# A helical minibinder against a Nocardioides peptidase C39-like domain

## The starting design

The starting design is a 65-residue minibinder that lays its second helix across the target, a peptidase C39-like domain-containing protein from Nocardioides. All structures and outcomes here are computed, with no affinity measurements behind them.

Target sequence: MTGGAPLPFGPALRQPDQRSCGAAVVVVARMLDDAAYAERALPRFGAEVLAAHRRLTGARDATGALQAPWPRAVGTPPWAVARALPRGPHGVRRARGRFEDLLRAVGHGPAALYVGDRWLPRHVLLAVGRDGDGPAARLGVYDPGSGTVRTLTRDAYADGALPLGRWRRPWFAVLPTRSAQASAASAA

Starting binder: MTEADEAWAREGLAEVADELDDEDEVLLVLVALRVYPEAYPDDPERRERLKRRFFEELREAKRAQ

The predicted pose of the binder on its target:
């Protein structure tokens, strides 16, 4: 994959409000995939994320098809993120047992991770890299709350002990389908 | 989240459970149904309309597969 330039992870890529984390993930994924888009979006990142949030939570998806209603105030639904991420198609899977799938996905294209409390997903992360090999491998995730990349370990993921404050439990993994990953692997 | 809200979400899940193909879909539906009471705590008629709309979209998406 020969995608776009490195992004300035940090305050410049912080979500504009607490409900737009899914939209921020989609915008950052597009910026990583498309350097020309990244150039245009970066100076207006907050506005770009808010516009994306409205599109992702509307009655119709990005193709104009009707989609299940989701209150904008509660965040971005996982199926809307799955439809909007580049290098698709993507599917929504429960997060349990998917750490290895996330590690594999970052080699081929974007993947998202929904995390939250006991009852609901509350926050969305973008898997953007990995560090190390084998059992000690760690997952790098863009956290829209800070705009920075954080490291997740296999044990923290499995134990529901993520270092994300109140949002310690993985809920959904938004993963490229096996065919999308196979196509990317052939091109690599 | 109240016990009543969780019961409402679980009853809604039960209405469509035999139409769901796997545990991923079950969890997705449960989460969606939990969202509506949290978003509209004082509007039970709106929750019912949103639930019925959600079920219609789910069924349409499955027919298109």
């Amino acid at each position: 994959m020969t995608g776009g330039a490195p992004l300035p992870f940090g305050p410049a890529l912080r979500q504009p409000d607490q409900r737009s984390c899914g939209a921020a993930v989609v915008v950052v994924a597009r910026m990583l995939d498309d350097a020309a888009y990244a150039e245009r979006a970066l100076p207006r990142f907050g506005a770009e994320v808010l516009a994306a949030h409205r599109r992702l939570t509307g009655a119709r998806d990005a193709t104009g098809a009707l989609q299940a209603p989701w209150p904008r105030a509660v965040g971005t639904p996982p199926w809307a993120v799955a439809r909007a991420l580049p290098r698709g198609p993507h599917g929504v899977r429960r997060a349990r047992g998917r750490f290895e799938d996330l590690l594999r996905a970052v080699g081929h294209g974007p993947a998202a991770l929904y995390v939250g409390d006991r009852w609901l997903p509350r926050h969305v992360l973008l898997a953007v890299g990995r560090d190390g090999d084998g059992p000690a491998a760690r997952l790098g995730v863009y956290d829209p709350g800070s705009g920075t990349v954080r490291t997740l370990t296999r044990d923290a993921y499995a134990d529901g002990a993520l270092p994300l404050g109140r949002w310690r439990r993985p809920w959904f993994a938004v993963l490229p389908t096996r065919s999308a990953q196979a196509s990317a692997a052939s091109a690599a | 989240m109240t016990e009543a809200d969780e019961a409402w979400a679980r009853e809604g899940l039960a209405e469509v459970a035999d139409e769901l193909d796997d545990e991923d879909e079950v969890l997705l539906v449960l989460v969606a149904l939990r969202v509506y009471p949290e978003a509209y705590p004082d509007d039970p008629e709106r929750r019912e309309r949103l639930k019925r709309r959600f079920f219609e979209e789910l069924r349409e998406a499955k027919r298109a597969q």

On helix 2, binder Leu27, Leu28, Val31 and Val35 cover a surface of target tryptophans, prolines and Phe172. At its edges, Glu23, Asp24 and Glu38 pair with target Arg94, Arg93 and Arg122, respectively. Helix 3 lies against the target loop at Gln67–Pro69, and the binder's N-terminal end touches target Trp119.

Each candidate is compared with the parent, the best design up to that point. Mutations always refer to the binder.

## Helix 3 and the central aromatic surface

E57L replaces a helix 3 glutamate that rests on target Gln67 and Ala68. The mutation is expected to help, and it enters the parent. Leucine keeps both contacts and reaches target Leu66, probably suiting this uncharged stretch better than a carboxylate does.

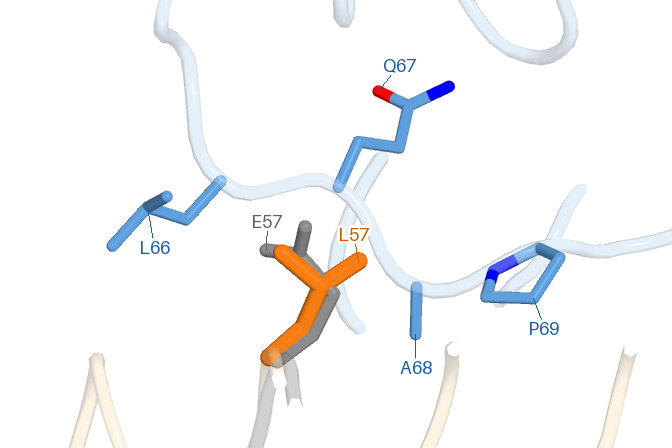
E57L beside target Leu66, Gln67, Ala68 and Pro69, with the old side chain gray, the new one orange and target residues blue. Throughout, dashed lines are the polar contacts of just the one model drawn; the discussion ignores those that don't recur across predictions.

V31A+A32L+L50D alters Val31, which sits on target Pro121, Trp171 and Phe172; Ala32, which grazes Trp70 and Trp79; and Leu50, which meets Pro69. The candidate comes out behind in the prediction. Leu32 settles against both tryptophans, but Ala31 loses Trp171 and binder Phe54 leaves Trp79. A thinner center or the new charge against Pro69 could be responsible.

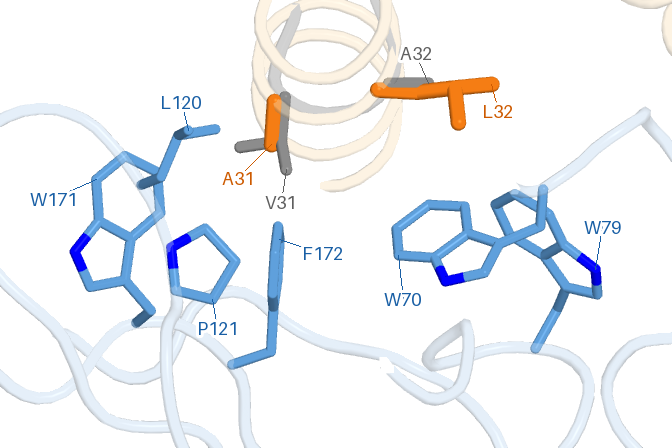
V31A and A32L with target Trp70, Trp79, Pro121, Trp171 and Phe172.

M1S+D24R+Y36M changes Met1, on target Trp119; Asp24, which pairs with Arg93 and hydrogen-bonds to the Arg94 backbone; and Tyr36, which touches Pro71 and bonds to the Pro69 backbone. This candidate is much less likely to bind, by the model, and has no reliable pose. Placing arginine beside target arginines is a plausible cause, although it is not tested alone.

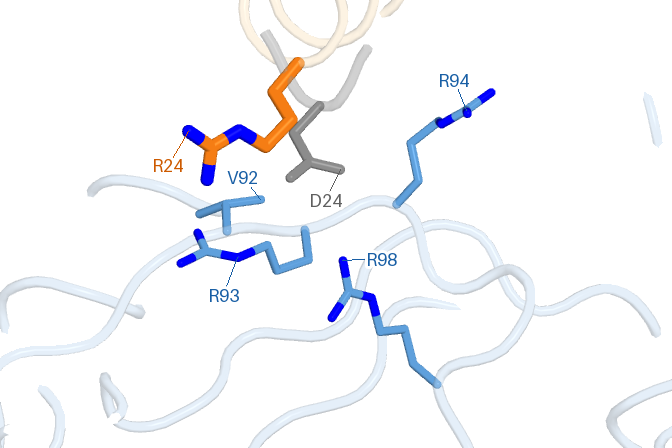
D24R near target Val92, Arg93, Arg94 and Arg98.

A32P substitutes the helix 2 alanine that lightly touches target Trp70 and Trp79. It is predicted to be strongly deleterious, leaving the placement uncertain. Proline lacks a backbone NH and crowds the preceding turn, a strain that the helix may not accommodate with these neighbors.

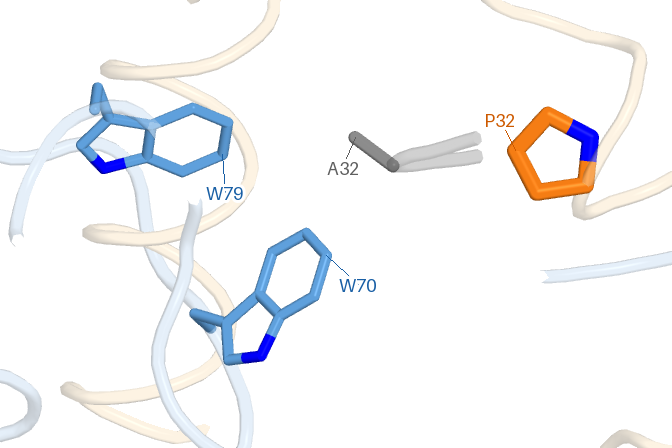
A32P overlaid on the parent's pose, beside target Trp70 and Trp79.

L27I+E38I+F54I affects Leu27, against target Arg94, Trp171 and Phe172; Glu38, paired with Arg122; and Phe54, against Ala68, Pro69 and Trp79. The combination is expected to hurt badly, and no dependable complex emerges. It removes a salt bridge and an aromatic ring while adding three beta-branched side chains to helices, any of which may contribute.

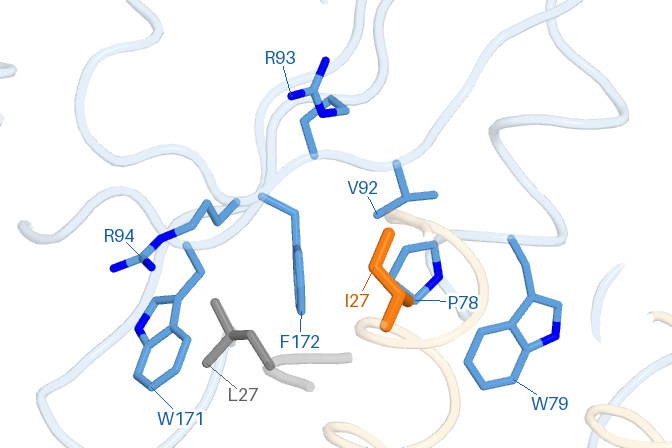
L27I overlaid on the parent's pose, near target Arg94, Trp171 and Phe172.

## Helix 2 and the flanking arginines

L30R+V31A+R34E changes Leu30, which has no persistent target contact; the central Val31, on target Pro121, Trp171 and Phe172; and Arg34, which lies on Trp119 and Leu120 and bonds to the Trp119 backbone. It falls far behind in the prediction, without a trustworthy pose. Glutamate cannot replace arginine as a hydrogen-bond donor, which may compound the loss of bulk at position 31.

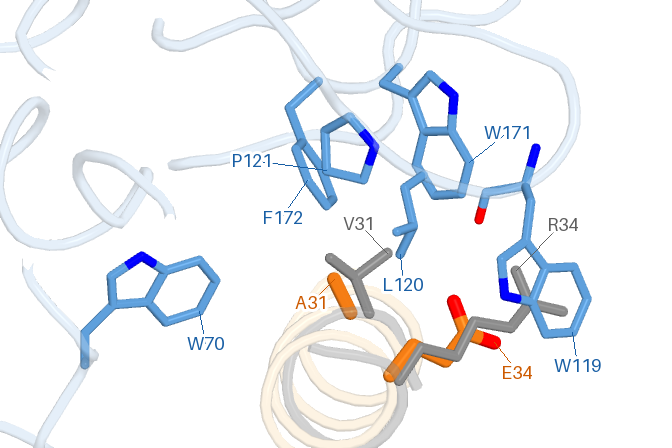
V31A and R34E with target Trp119, Leu120, Pro121, Trp171 and Phe172.

L27E puts a charge where leucine touches target Arg94, Trp171 and Phe172. It is predicted to be neutral, and the parent keeps leucine. Glutamate retains those contacts, though binder Leu28 loses Trp79. Its aliphatic stem may stand in for leucine, with the nearby arginine making the charge tolerable.

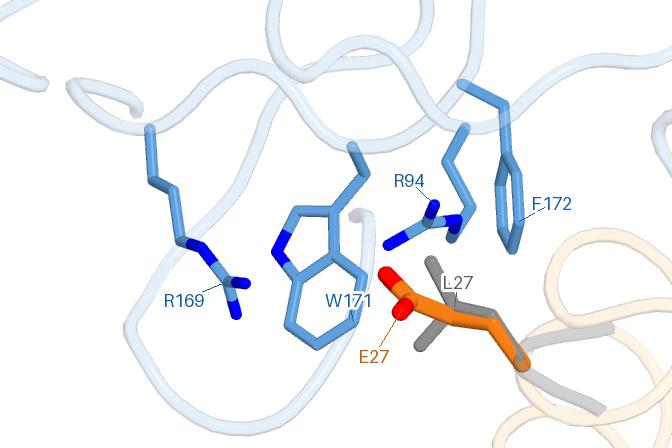
L27E among target Arg94, Arg169, Trp171 and Phe172.

E23P+A32P+V35A replaces Glu23, paired with target Arg94; Ala32, at the edge of Trp70 and Trp79; and Val35, on Trp70, Pro71 and Val74. The candidate comes out ahead in the prediction and becomes the parent. Pro23 rests on Arg94, whose salt bridge passes to binder Asp24. Pro32 and Val31 now engage target Trp70, while Ala35 meets Pro71, Val74 and Leu120. Binder Leu28 releases Trp79, and Ala39 and Tyr40 release Pro71.

Since A32P alone is predicted to be harmful, its effect depends on its companions. The smaller residue at 35 may let a proline-containing helix reseat, and proline is generally comfortable near a helix start, as at 23. Neither contribution is isolated.

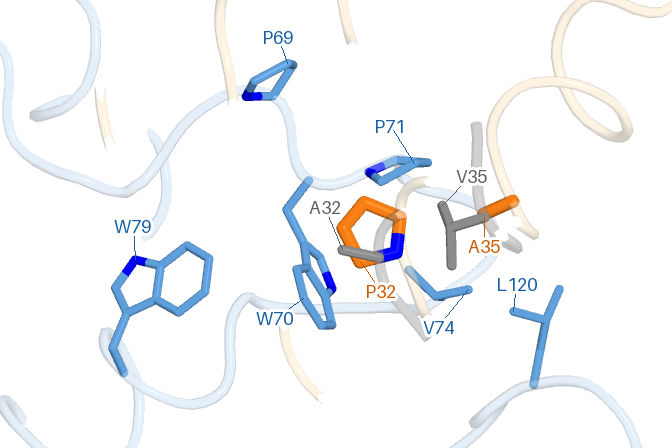
V35A and A32P with target Trp70, Pro71, Val74, Trp79 and Leu120.

## The proline-rich loop and its surroundings

L58R changes a helix 3 leucine that makes no consistent contact with the target. By the model, the candidate is far less likely to bind, and its pose is unresolved. Interface contacts do not explain this; the leucine may support the binder's own fold.

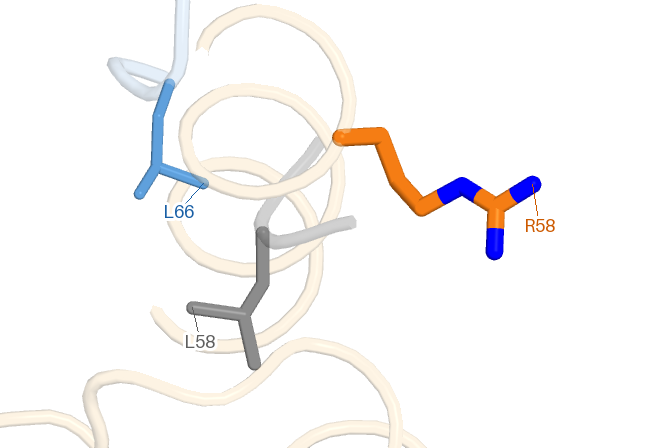
L58R overlaid on the parent's pose, near target Leu66.

E6T+Y36W+L50M alters Glu6, on target Trp119; Tyr36, which touches Pro71 and bonds to the Pro69 backbone; and Leu50, on Pro69. The set is predicted to be beneficial and is carried forward. Trp36 gives up the hydrogen bond but covers both prolines, Met50 stays on Pro69, and Thr6 only brushes Trp119. Aromatic faces pair well with proline rings, so the broader indole is a possible source of the gain.

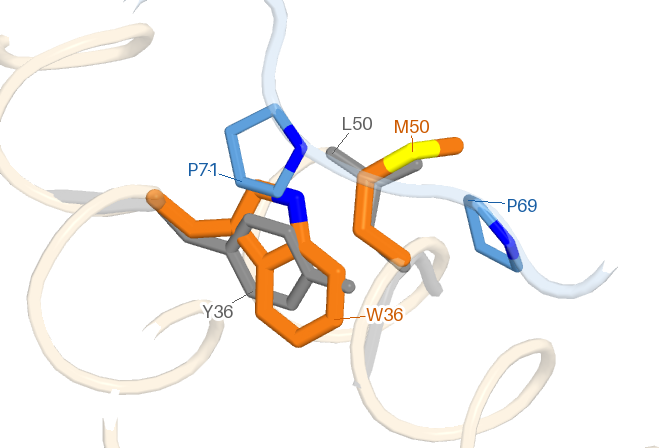
Y36W and L50M beside target Pro69 and Pro71.

P32M+W36Y+E48A changes Pro32, on target Trp70 and Pro71; Trp36, on Pro69 and Pro71; and Glu48, which lies off the interface. It is expected to hurt. Tyr36 regains its backbone bond, Met32 trades Pro71 for Trp79, and Ala48 remains uninvolved. Binder Leu28 also moves toward Trp79, leaving Trp70 and Val92, and Val31 loses Trp70. These shifts suggest that the helix slips partway back to its earlier seating.

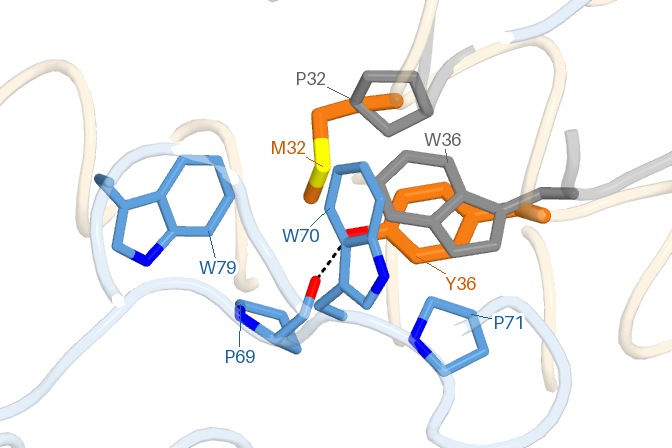
P32M and W36Y with target Pro69, Trp70, Pro71 and Trp79.

## The central pocket and its rim

V31L enlarges the valine now enclosed by target Trp70, Val74, Pro121, Trp171 and Phe172. This single mutation is predicted to be severely deleterious, with no well-defined pose. The pocket probably has no room for a longer, differently branched side chain.

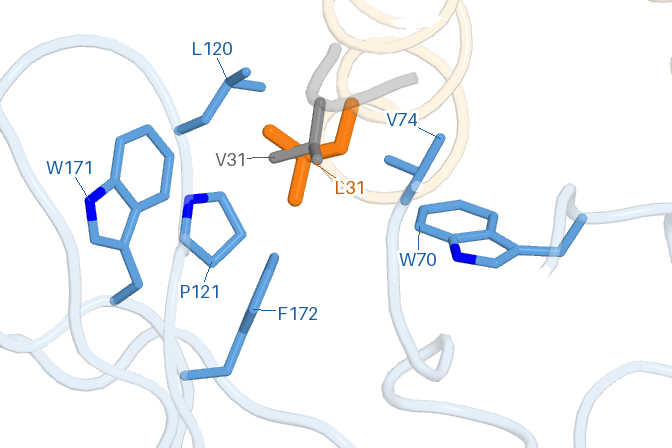
V31L surrounded by target Trp70, Val74, Pro121, Trp171 and Phe172.

P32M+A35G+E38Q replaces Pro32, against target Trp70 and Pro71; Ala35, against Pro71, Val74 and Leu120; and Glu38, paired with Arg122. The candidate is less likely to bind, by the model. Met32 adds Trp79, and Gln38 touches Leu120 and hydrogen-bonds to Arg122, but Gly35 barely reaches the surface. Binder Leu28, Val31 and Leu57 lose target Pro78, Val74 and Leu66, respectively. Looser packing and the missing charge pair may outweigh the additions.

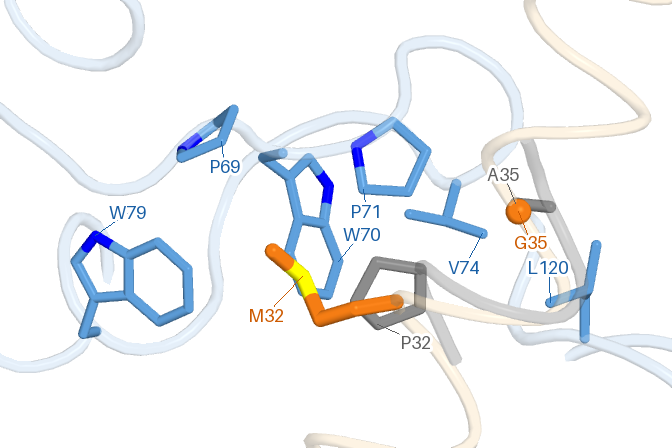
P32M and A35G with target Trp70, Pro71, Val74, Trp79 and Leu120.

D24P+L28R+R53Y changes Asp24, paired with target Arg93 and Arg94; Leu28, on Trp70, Pro78, Val92 and Phe172; and Arg53, on Pro69. The prediction puts it far behind, with no credible placement. Losing the acidic anchor and driving a charge into a nonpolar patch are both likely liabilities.

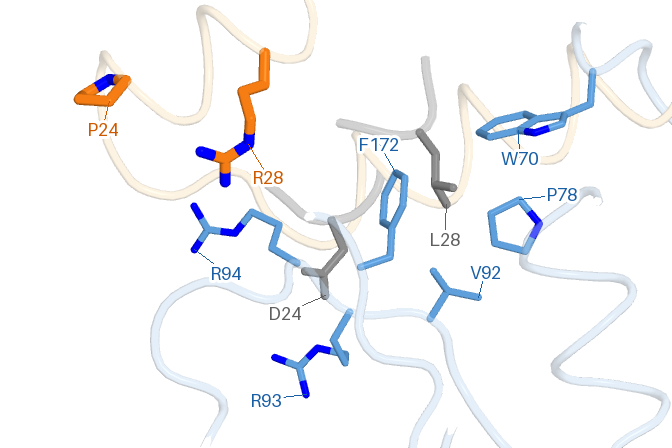
L28R and D24P overlaid on the parent's pose, near target Trp70, Pro78, Arg93, Arg94 and Phe172.

V31A+E38D+L57F shrinks Val31 in its aromatic pocket, shortens Glu38 opposite target Arg122, and enlarges Leu57 against Leu66 and Ala68. It is expected to hurt greatly, and the pose is indeterminate. Alanine may underfill the pocket, consistent with both earlier V31A candidates, though a shorter acid or a bulky ring could also matter.

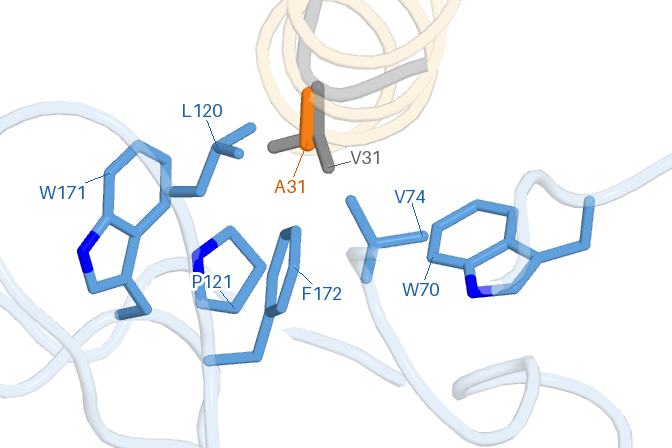
V31A within target Trp70, Val74, Pro121, Trp171 and Phe172.

## The helix 3 contact with target Pro69

M50I exchanges the methionine lying on target Pro69. The prediction is essentially unchanged, so methionine stays. Isoleucine makes the same contact, suggesting that this site accepts nonpolar side chains of different shapes.

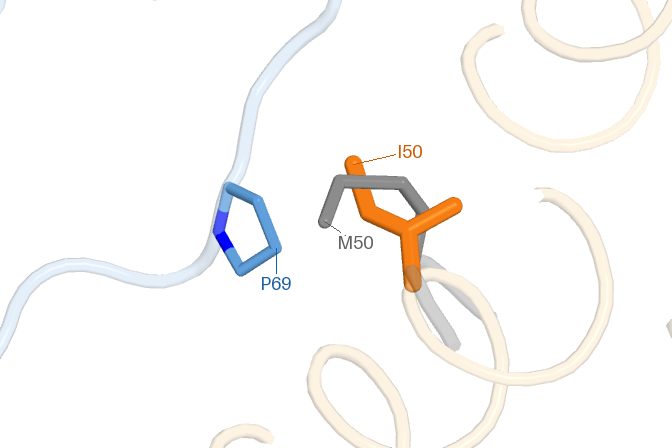
M50I against target Pro69.

## The final design

The best design carries E6T+E23P+A32P+V35A+Y36W+L50M+E57L. It comes out far ahead of the start in the prediction, and its interface is modelled with confidence.

Final binder: MTEADTAWAREGLAEVADELDDPDEVLLVLVPLRAWPEAYPDDPERRERMKRRFFELLREAKRAQ

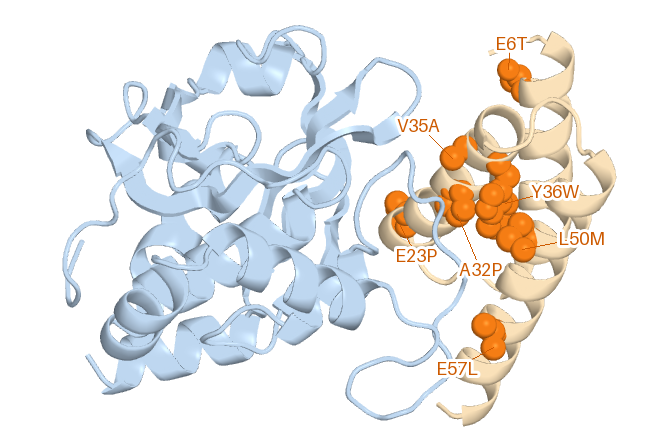
The final complex, with the target pale blue, the binder pale orange and side chains that differ from the start as orange spheres.

## What the target asks of a binder

The predictions favor a closely fitted nonpolar face on helix 2. Binder Val31 fills the central aromatic pocket, with Leu28 alongside it. Pro32 and Ala35 are favored as part of a set with Pro23, and the accompanying model places Trp36 across target Pro69 and Pro71. On helix 3, leucine is preferred to glutamate at 57, Phe54 stays against the loop, and position 50 takes methionine or isoleucine.

At the rim, the favored designs keep acids at binder positions 24 and 38, facing target Arg93, Arg94 and Arg122, and keep Arg34 bonded to the backbone of target Trp119. The evidence for these comes from combined mutations. Position 27 tolerates either leucine or glutamate.

The clearest changes to avoid, by the model, are leucine at 31, proline at 32 without its companion mutations, and arginine at 58, despite that position's lack of steady target contact. Alanine at 31, methionine at 32, glycine at 35 and arginine at 24 or 28 are also suspect, although none is tested alone.